The binder covered a largely helical surface of a carboxymuconolactone decarboxylase family protein from the DPANN group, along with the loop at the start of the target chain. This surface mixed aromatic and other nonpolar side chains with lysines and acidic residues. The binder was a 118-residue nanobody, numbered sequentially rather than by an antibody scheme. None of the designs was made or assayed, so all structures and binding effects below are computed.

Target sequence, possibly a single domain of the protein: MAELFDKDYMKASAKFKEASKEQVEAFKKYKETLTKGPFDKKTSELLMLAAGIAIQCDYCIDSHSKKAKAAGATSEELAFVVHLAAEVKHGATVSYGLKALQE

Starting nanobody sequence: QVQLVESGGGLVQPGGSLRLSCAASGFDIEFYIMNWYRQVPGQGLEWVTSITLSGRTSYADSVKGRFTVSRDNPKSTVSLQMNSLKPEDTGVYYCMAFDFDDYTLEHWGQGTQVTVSS

Here is the predicted structure of the unmutated complex.
Amino acid sequence: MAELFDKDYMKASAKFKEASKEQVEAFKKYKETLTKGPFDKKTSELLMLAAGIAIQCDYCIDSHSKKAKAAGATSEELAFVVHLAAEVKHGATVSYGLKALQE
Amino acid sequence: QVQLVESGGGLVQPGGSLRLSCAASGFDIEFYIMNWYRQVPGQGLEWVTSITLSGRTSYADSVKGRFTVSRDNPKSTVSLQMNSLKPEDTGVYYCMAFDFDDYTLEHWGQGTQVTVSS
């Protein structure tokens, strides 16, 4: 797992927030709208977990697996989310990997 | 009201130990990455350790093997066991809760003083 925090994290975070005030305020409002979406908490967390797995975001997996469990996700459901994310990556890998066989 | 309160700081001799505690209220620490930072005299704010939602830990090189972070979600507390303390560990220690899913959410405590001196 790549370390998120290091000696420079807070300085970089402060620079980003200072340079991005409008975006940060817009982001807060955007985040609020996601809590009122069409899926219940468990489904939303499983969807975000699948996306986190597909992009291999360790912190996303840690956060969303824990939140999904707290919302009632079972080990069987979590394992199936892994399979679904892997299926998407498998399809993309094969489809684009065929370029290696082209002349 | 969101609040983090650190305790357990004090004066200790080099080689000694201290256990810091961070008590949270007004939010559920279960869903946050919990962190310890320190303000060392004459230096900026320095990251010390983090513990994720699932309990995975990471440490600054300067404290590895000497410090241990833990969390007790039912009690809403985070602890920092500090062993083999050095004068360089002197500073104000802050507890911080970070939401990876919303990088704008940071909750900070007011700090507890740790002094390592003969």

The starting design was the first baseline, and each variant was built on and compared with the baseline of the time. Y103R, in CDR3, was predicted to bind far worse. The tyrosine had rested against target F16 and F27, and with arginine the complex could not be modelled reliably. A flexible, charged side chain was probably a poor substitute for a ring on this aromatic patch.

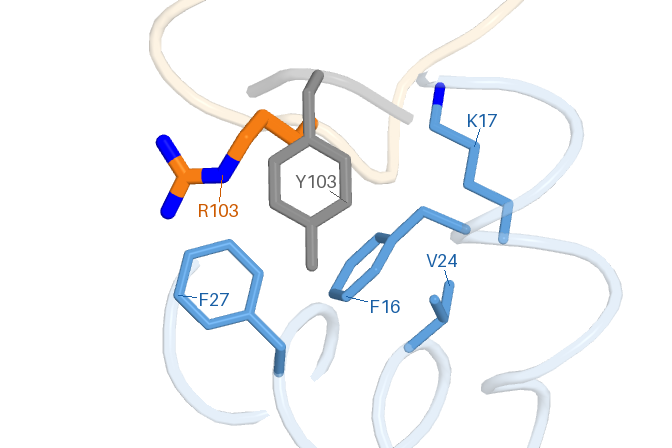
Y103R near target F16, K17, V24 and F27, with the old side chain in gray, the new one in orange and target residues in blue. Each close-up shows one of several predicted models, with close polar atoms joined by dashes; the description keeps to bonds found in a majority of the models.

The CDR1 substitution N35D weakened the modelled interaction. Asparagine had contacted target F5, whereas aspartate found no consistent partner, and binder T52 lost its hydrogen bond to target D62. The two side chains are similar in size, which suggested that the cost came from placing a charge beside a nonpolar surface.

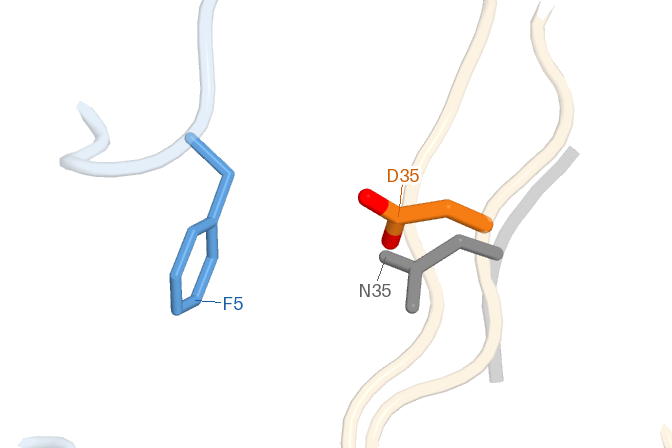
N35D beside target F5.

With D101E/T104A in CDR3, predicted binding was stronger, and this variant became the baseline. E101 kept the backbone hydrogen bond to target K31 and the hydrogen bond to H64, and now also lay against H64, but gave up the aspartate's bonds to S63 and K67. A104 still touched target K28 but no longer F27. Elsewhere, binder W47 gained contact with target K7 and M10, and T52 with F5, while the salt bridge from binder E30 to K66 and some CDR1 packing disappeared. The interface appeared to have resettled, and neither substitution could be credited alone.

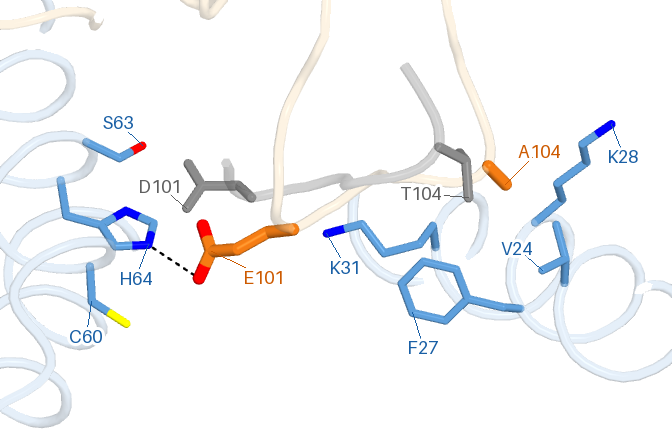
D101E/T104A among target F27, K28, K31, S63 and H64.

S50Y/T57V/D99Y, spanning CDR2 and CDR3, underperformed badly in silico. S50 had only grazed target F5 and M10, and T57 had grazed E3, while D99 had formed a salt bridge with K67. No dependable binding arrangement emerged. Crowding by the tyrosine at 50 and loss of the charge pair were both plausible causes, but they were not separated.

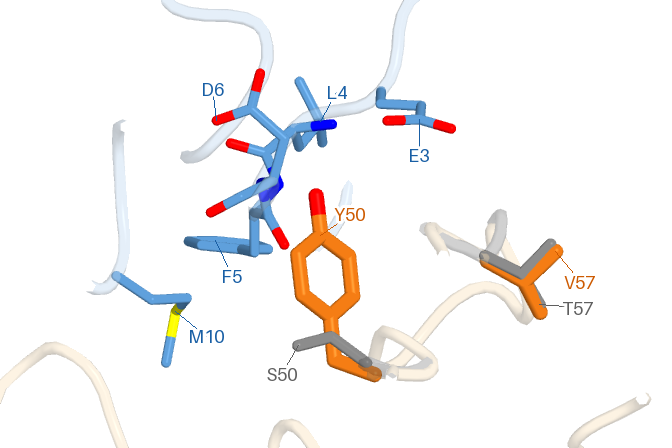
S50Y and T57V, overlaid on the earlier design's pose, near target E3, F5 and M10.

I29L/E30Y/F31L in CDR1 was predicted to bind better and was adopted as the baseline. Position 29 had no persistent target contact before or after. Y30 settled against target A70, which the glutamate had scarcely reached, and L31 kept the phenylalanine's contact with K67 but not with A70. The ring at 30 may have covered the small, nonpolar alanine more effectively, although the gain belonged to the set as a whole.

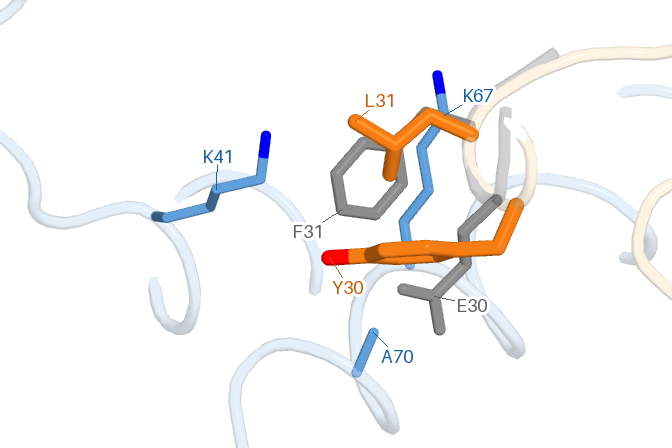
E30Y and F31L beside target K67 and A70.

Predicted binding was much weaker for Y30H, at the same CDR1 site. The tyrosine had covered target A70, and the histidine variant could not be placed with confidence. Its smaller, more polar ring may have suited this spot less well. However, earlier designs had docked with glutamate here, so that contact alone did not explain the size of the drop.

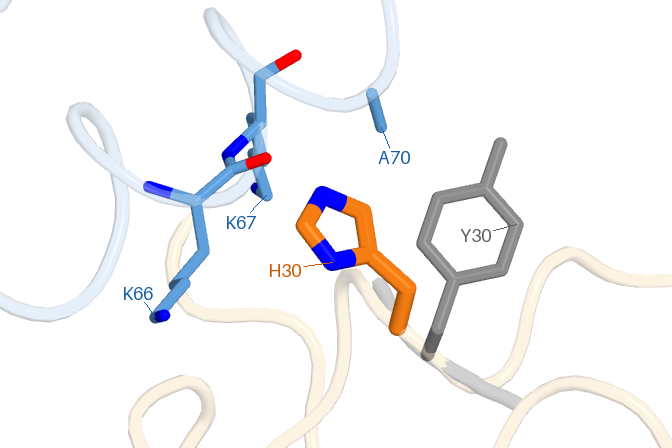
Y30H, overlaid on the earlier design's pose, near target K66, K67 and A70.

I33L/R56Y, in CDR1 and CDR2, made the modelled interaction far weaker. L33 kept the contact with target F5 and added M10. R56 had by now come to lie along target M1 and L4, with a hydrogen bond to the A2 backbone and a salt bridge to D58, and Y56 exchanged all of this for contact with E3. Binder Y30 also left A70, W47 left D6, and S50 lost its hydrogen bond to the F5 backbone. The hold on the target's N-terminal loop seemed to have loosened.

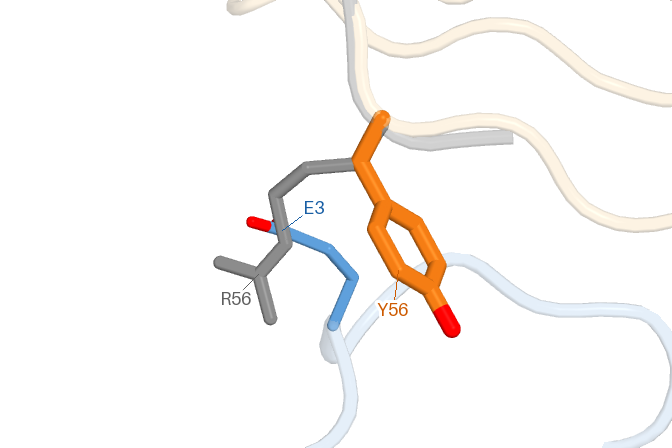
R56Y beside target E3, with the old binder overlaid on the new pose.

The CDR3 variant F100L was predicted to bind much worse. The phenylalanine had nestled among target F5, Y59 and C60, and leucine yielded no trustworthy model of the complex. Leucine is also hydrophobic, so the site probably required the size and flat face of the ring as well.

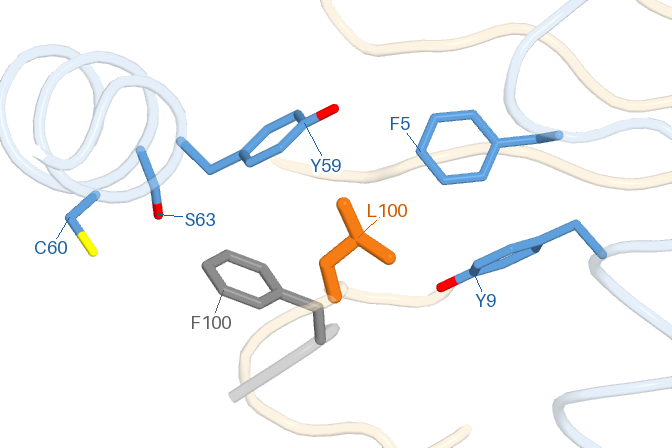
F100L among target F5, Y9, Y59, C60 and S63.

R56Y alone, in CDR2, fell far short of the baseline in silico. No reliable pose remained once the arginine linking target M1, A2, L4 and D58 was removed. This substitution was therefore enough for a large predicted loss without I33L. Tyrosine has no positive charge to pair with D58, and its rigid ring probably could not follow the loop as arginine did.

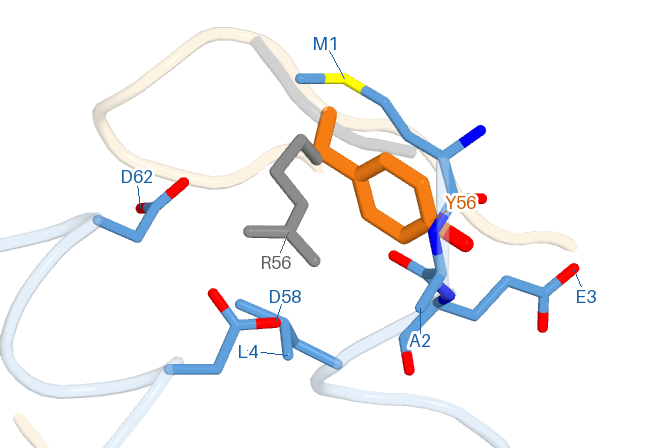
R56Y, overlaid on the earlier design's pose, near target M1, A2, L4 and D58.

N35I in CDR1 strengthened the modelled interaction and was carried forward. Isoleucine made firm contact with target M10, which asparagine had only brushed. Binder S58 gained a hydrogen bond to the target L4 backbone and left D6, while W47 lost contact with M10. Together with the aspartate result, this pointed to a preference for a nonpolar side chain next to the methionine.

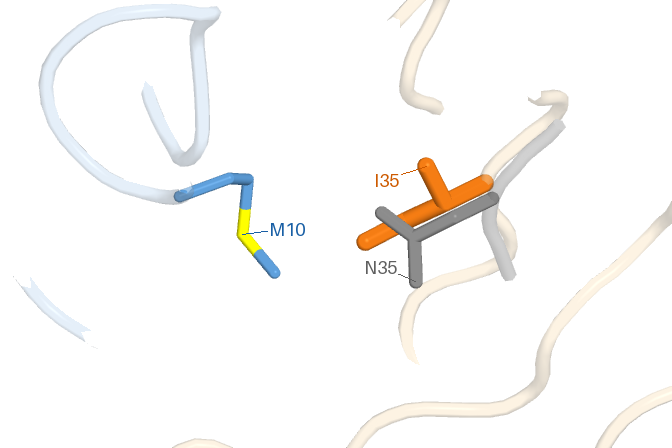
N35I beside target M10.

For F100Y/E101D/Y103F, all in CDR3, predicted binding was far weaker. The original residues had engaged target F5, Y59 and C60 (F100), K31 and H64 (E101), and F16, K17 and F27 (Y103), and the variant had no well-defined placement. Each change was chemically conservative, but adding a hydroxyl, shortening an acid and removing another hydroxyl together may have upset a closely fitted loop. The individual contributions were unresolved.

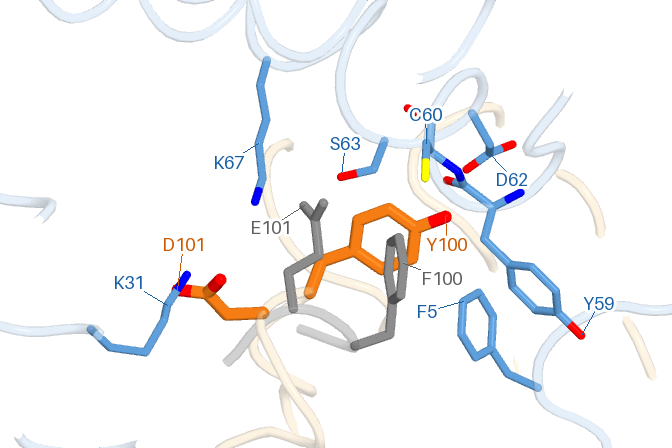
F100Y and E101D, overlaid on the earlier design's pose, near target F5, K31, Y59 and C60.

I35L in CDR1 left predicted binding about the same, and isoleucine was retained. Leucine also rested on target M10, although binder F98 lost contact with Y9. Nonpolar character apparently mattered more here than where the side chain branched.

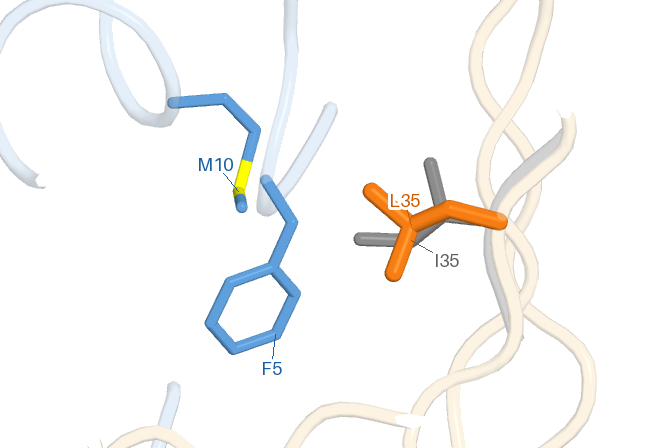
I35L near target F5 and M10.

The CDR3 pair E101D/E106D underperformed in silico. D101 kept the backbone hydrogen bond to target K31 and added a salt bridge to it, but lost both the hydrogen bond and the packing with H64. D106 preserved the salt bridge to K17, and binder F100 gained contact with S63. The longer reach of glutamate toward H64 was a likely explanation, though a cost from shortening position 106 was not excluded.

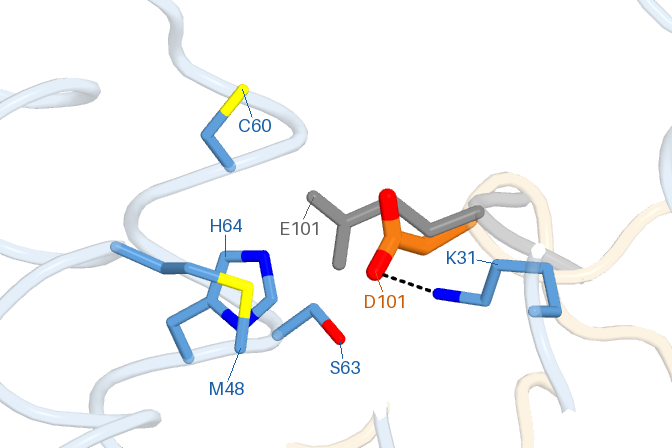
E101D among target K31, C60, S63 and H64.

M96V/E101Y, also in CDR3, was predicted to bind far worse. M96 had been in only marginal contact with target M10, whereas E101 had bonded to K31 and H64, and the variant gave no credible complex. A bulky, neutral ring may have fitted poorly between the lysine and histidine, but valine could also have altered the base of the loop.

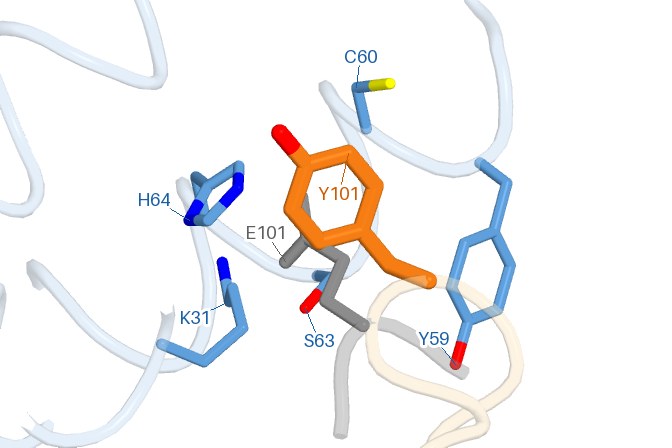
E101Y near target K31, Y59, S63 and H64.

The modelled interaction became much weaker with T52R in CDR2. Threonine had sat against target L4, F5 and D62 and hydrogen-bonded to D62. Arginine touched F5 and Y59 but formed no salt bridge with the nearby aspartate. Binder L53 and S54 also lost their hydrogen bonds to D62, and L53 left K67. The long side chain probably displaced a turn that needed to approach D62 closely.

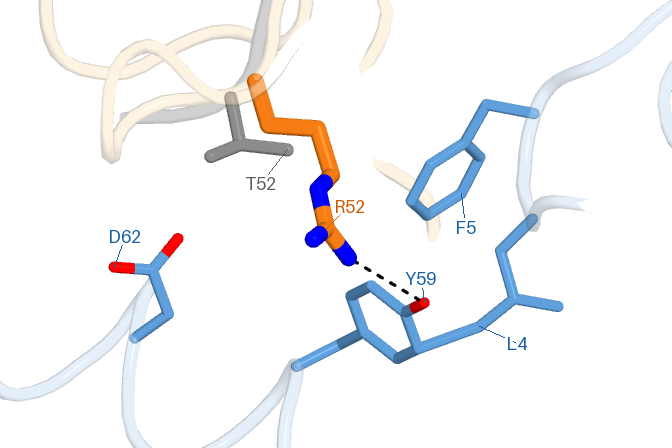
T52R among target L4, F5, Y59 and D62.

D102L in CDR3 gave weaker predicted binding. Aspartate had lain against target K31, whereas leucine turned to F27 and K28. Binder E101 traded its backbone hydrogen bond to K31 for a salt bridge, D99 lost its salt bridge to K67, and F100 shifted from C60 to S63. Binder S58 regained contact with target D6. The new nonpolar contacts apparently did not compensate for rearranging the loop and removing an acid from a lysine-rich area.

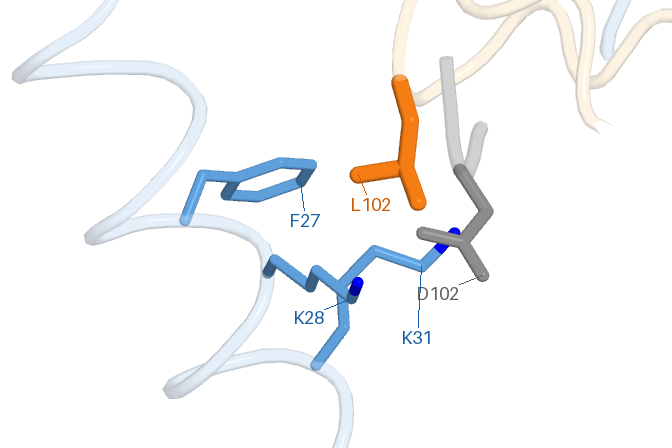
D102L beside target F27, K28 and K31.

S50E/T52I in CDR2 underperformed by a wide margin in silico. Both new residues touched target F5, but the hydrogen bonds from S50 to the F5 backbone and from T52 to D62 were gone. Binder L53 lost its bond to D62 and its contact with K66, and Y30 left A70. Gains elsewhere, including a salt bridge from binder R56 to target E3, did not offset this. Small hydroxyl-bearing side chains appeared to suit these sites, although the pair was not split.

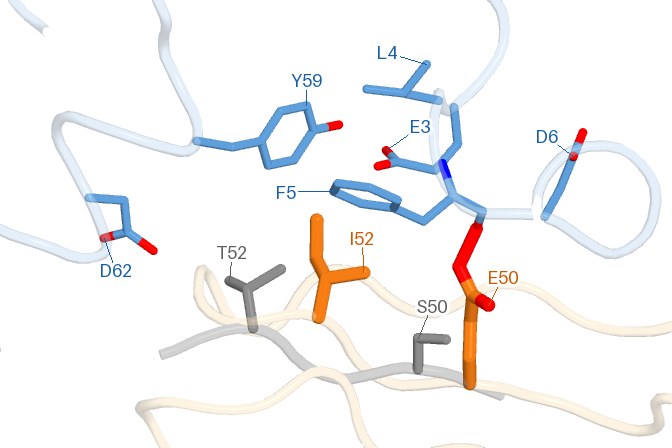
S50E/T52I near target E3, L4, F5 and D62.

I33T in CDR1 outperformed the baseline in silico and replaced it. Both isoleucine and threonine lay against target F5, so the contacts did not explain the gain. Threonine keeps the branched shape while being smaller and more polar, which may have eased the fit.

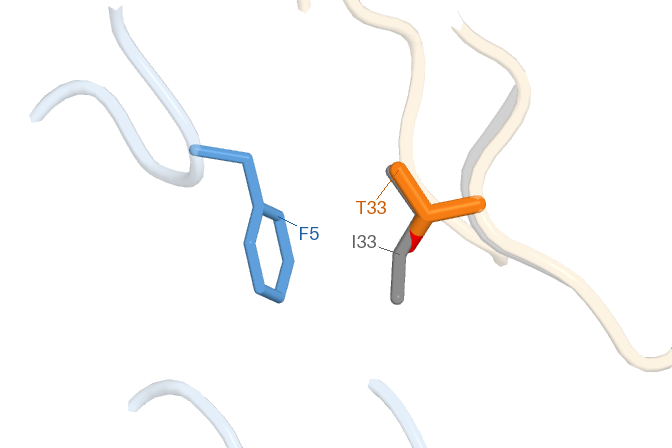
I33T beside target F5.

This variant was the best overall and was predicted to bind far better than the starting design, with a confidently modelled interface. It carried I29L/E30Y/F31L/I33T/N35I/D101E/T104A.

Final nanobody sequence: QVQLVESGGGLVQPGGSLRLSCAASGFDLYLYTMIWYRQVPGQGLEWVTSITLSGRTSYADSVKGRFTVSRDNPKSTVSLQMNSLKPEDTGVYYCMAFDFEDYALEHWGQGTQVTVSS

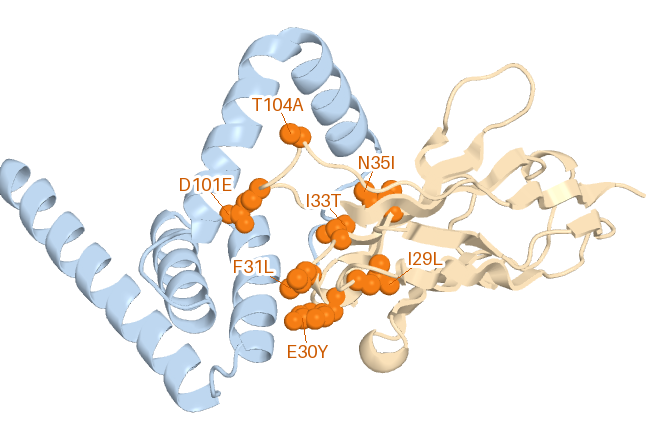
The final complex, with the target in pale blue, the binder in pale orange and side chains that differ from the start as orange spheres.

Overall, the predictions favored aromatic residues on the target's nonpolar patches: binder F100 against F5, Y59 and C60, Y103 against F16 and F27, and Y30 over A70. Target M10 was best matched by isoleucine or leucine at binder position 35, and threonine was preferred to isoleucine at 33, beside F5. In CDR2, the favored arrangement had small hydroxyl-bearing residues at 50, 52 and 54, bonding to the target F5 backbone and D62, with R56 linking the N-terminal loop to D58. Along CDR3, the better-ranked designs offered acids to the target's lysines and histidine: D99 to K67, E101 to H64 and K31, D102 to K31, and E106 to K17.

The predictions disfavored charge at binder positions 35 and 103, smaller side chains in place of the rings at 30 and 100, bulk at 52, tyrosine at 56 and leucine at 102. Every variant that replaced E101 also fared worse, though always alongside other substitutions. New contacts generally did not make up for disturbing the hydrogen bonds around target D62 or the fit of CDR3.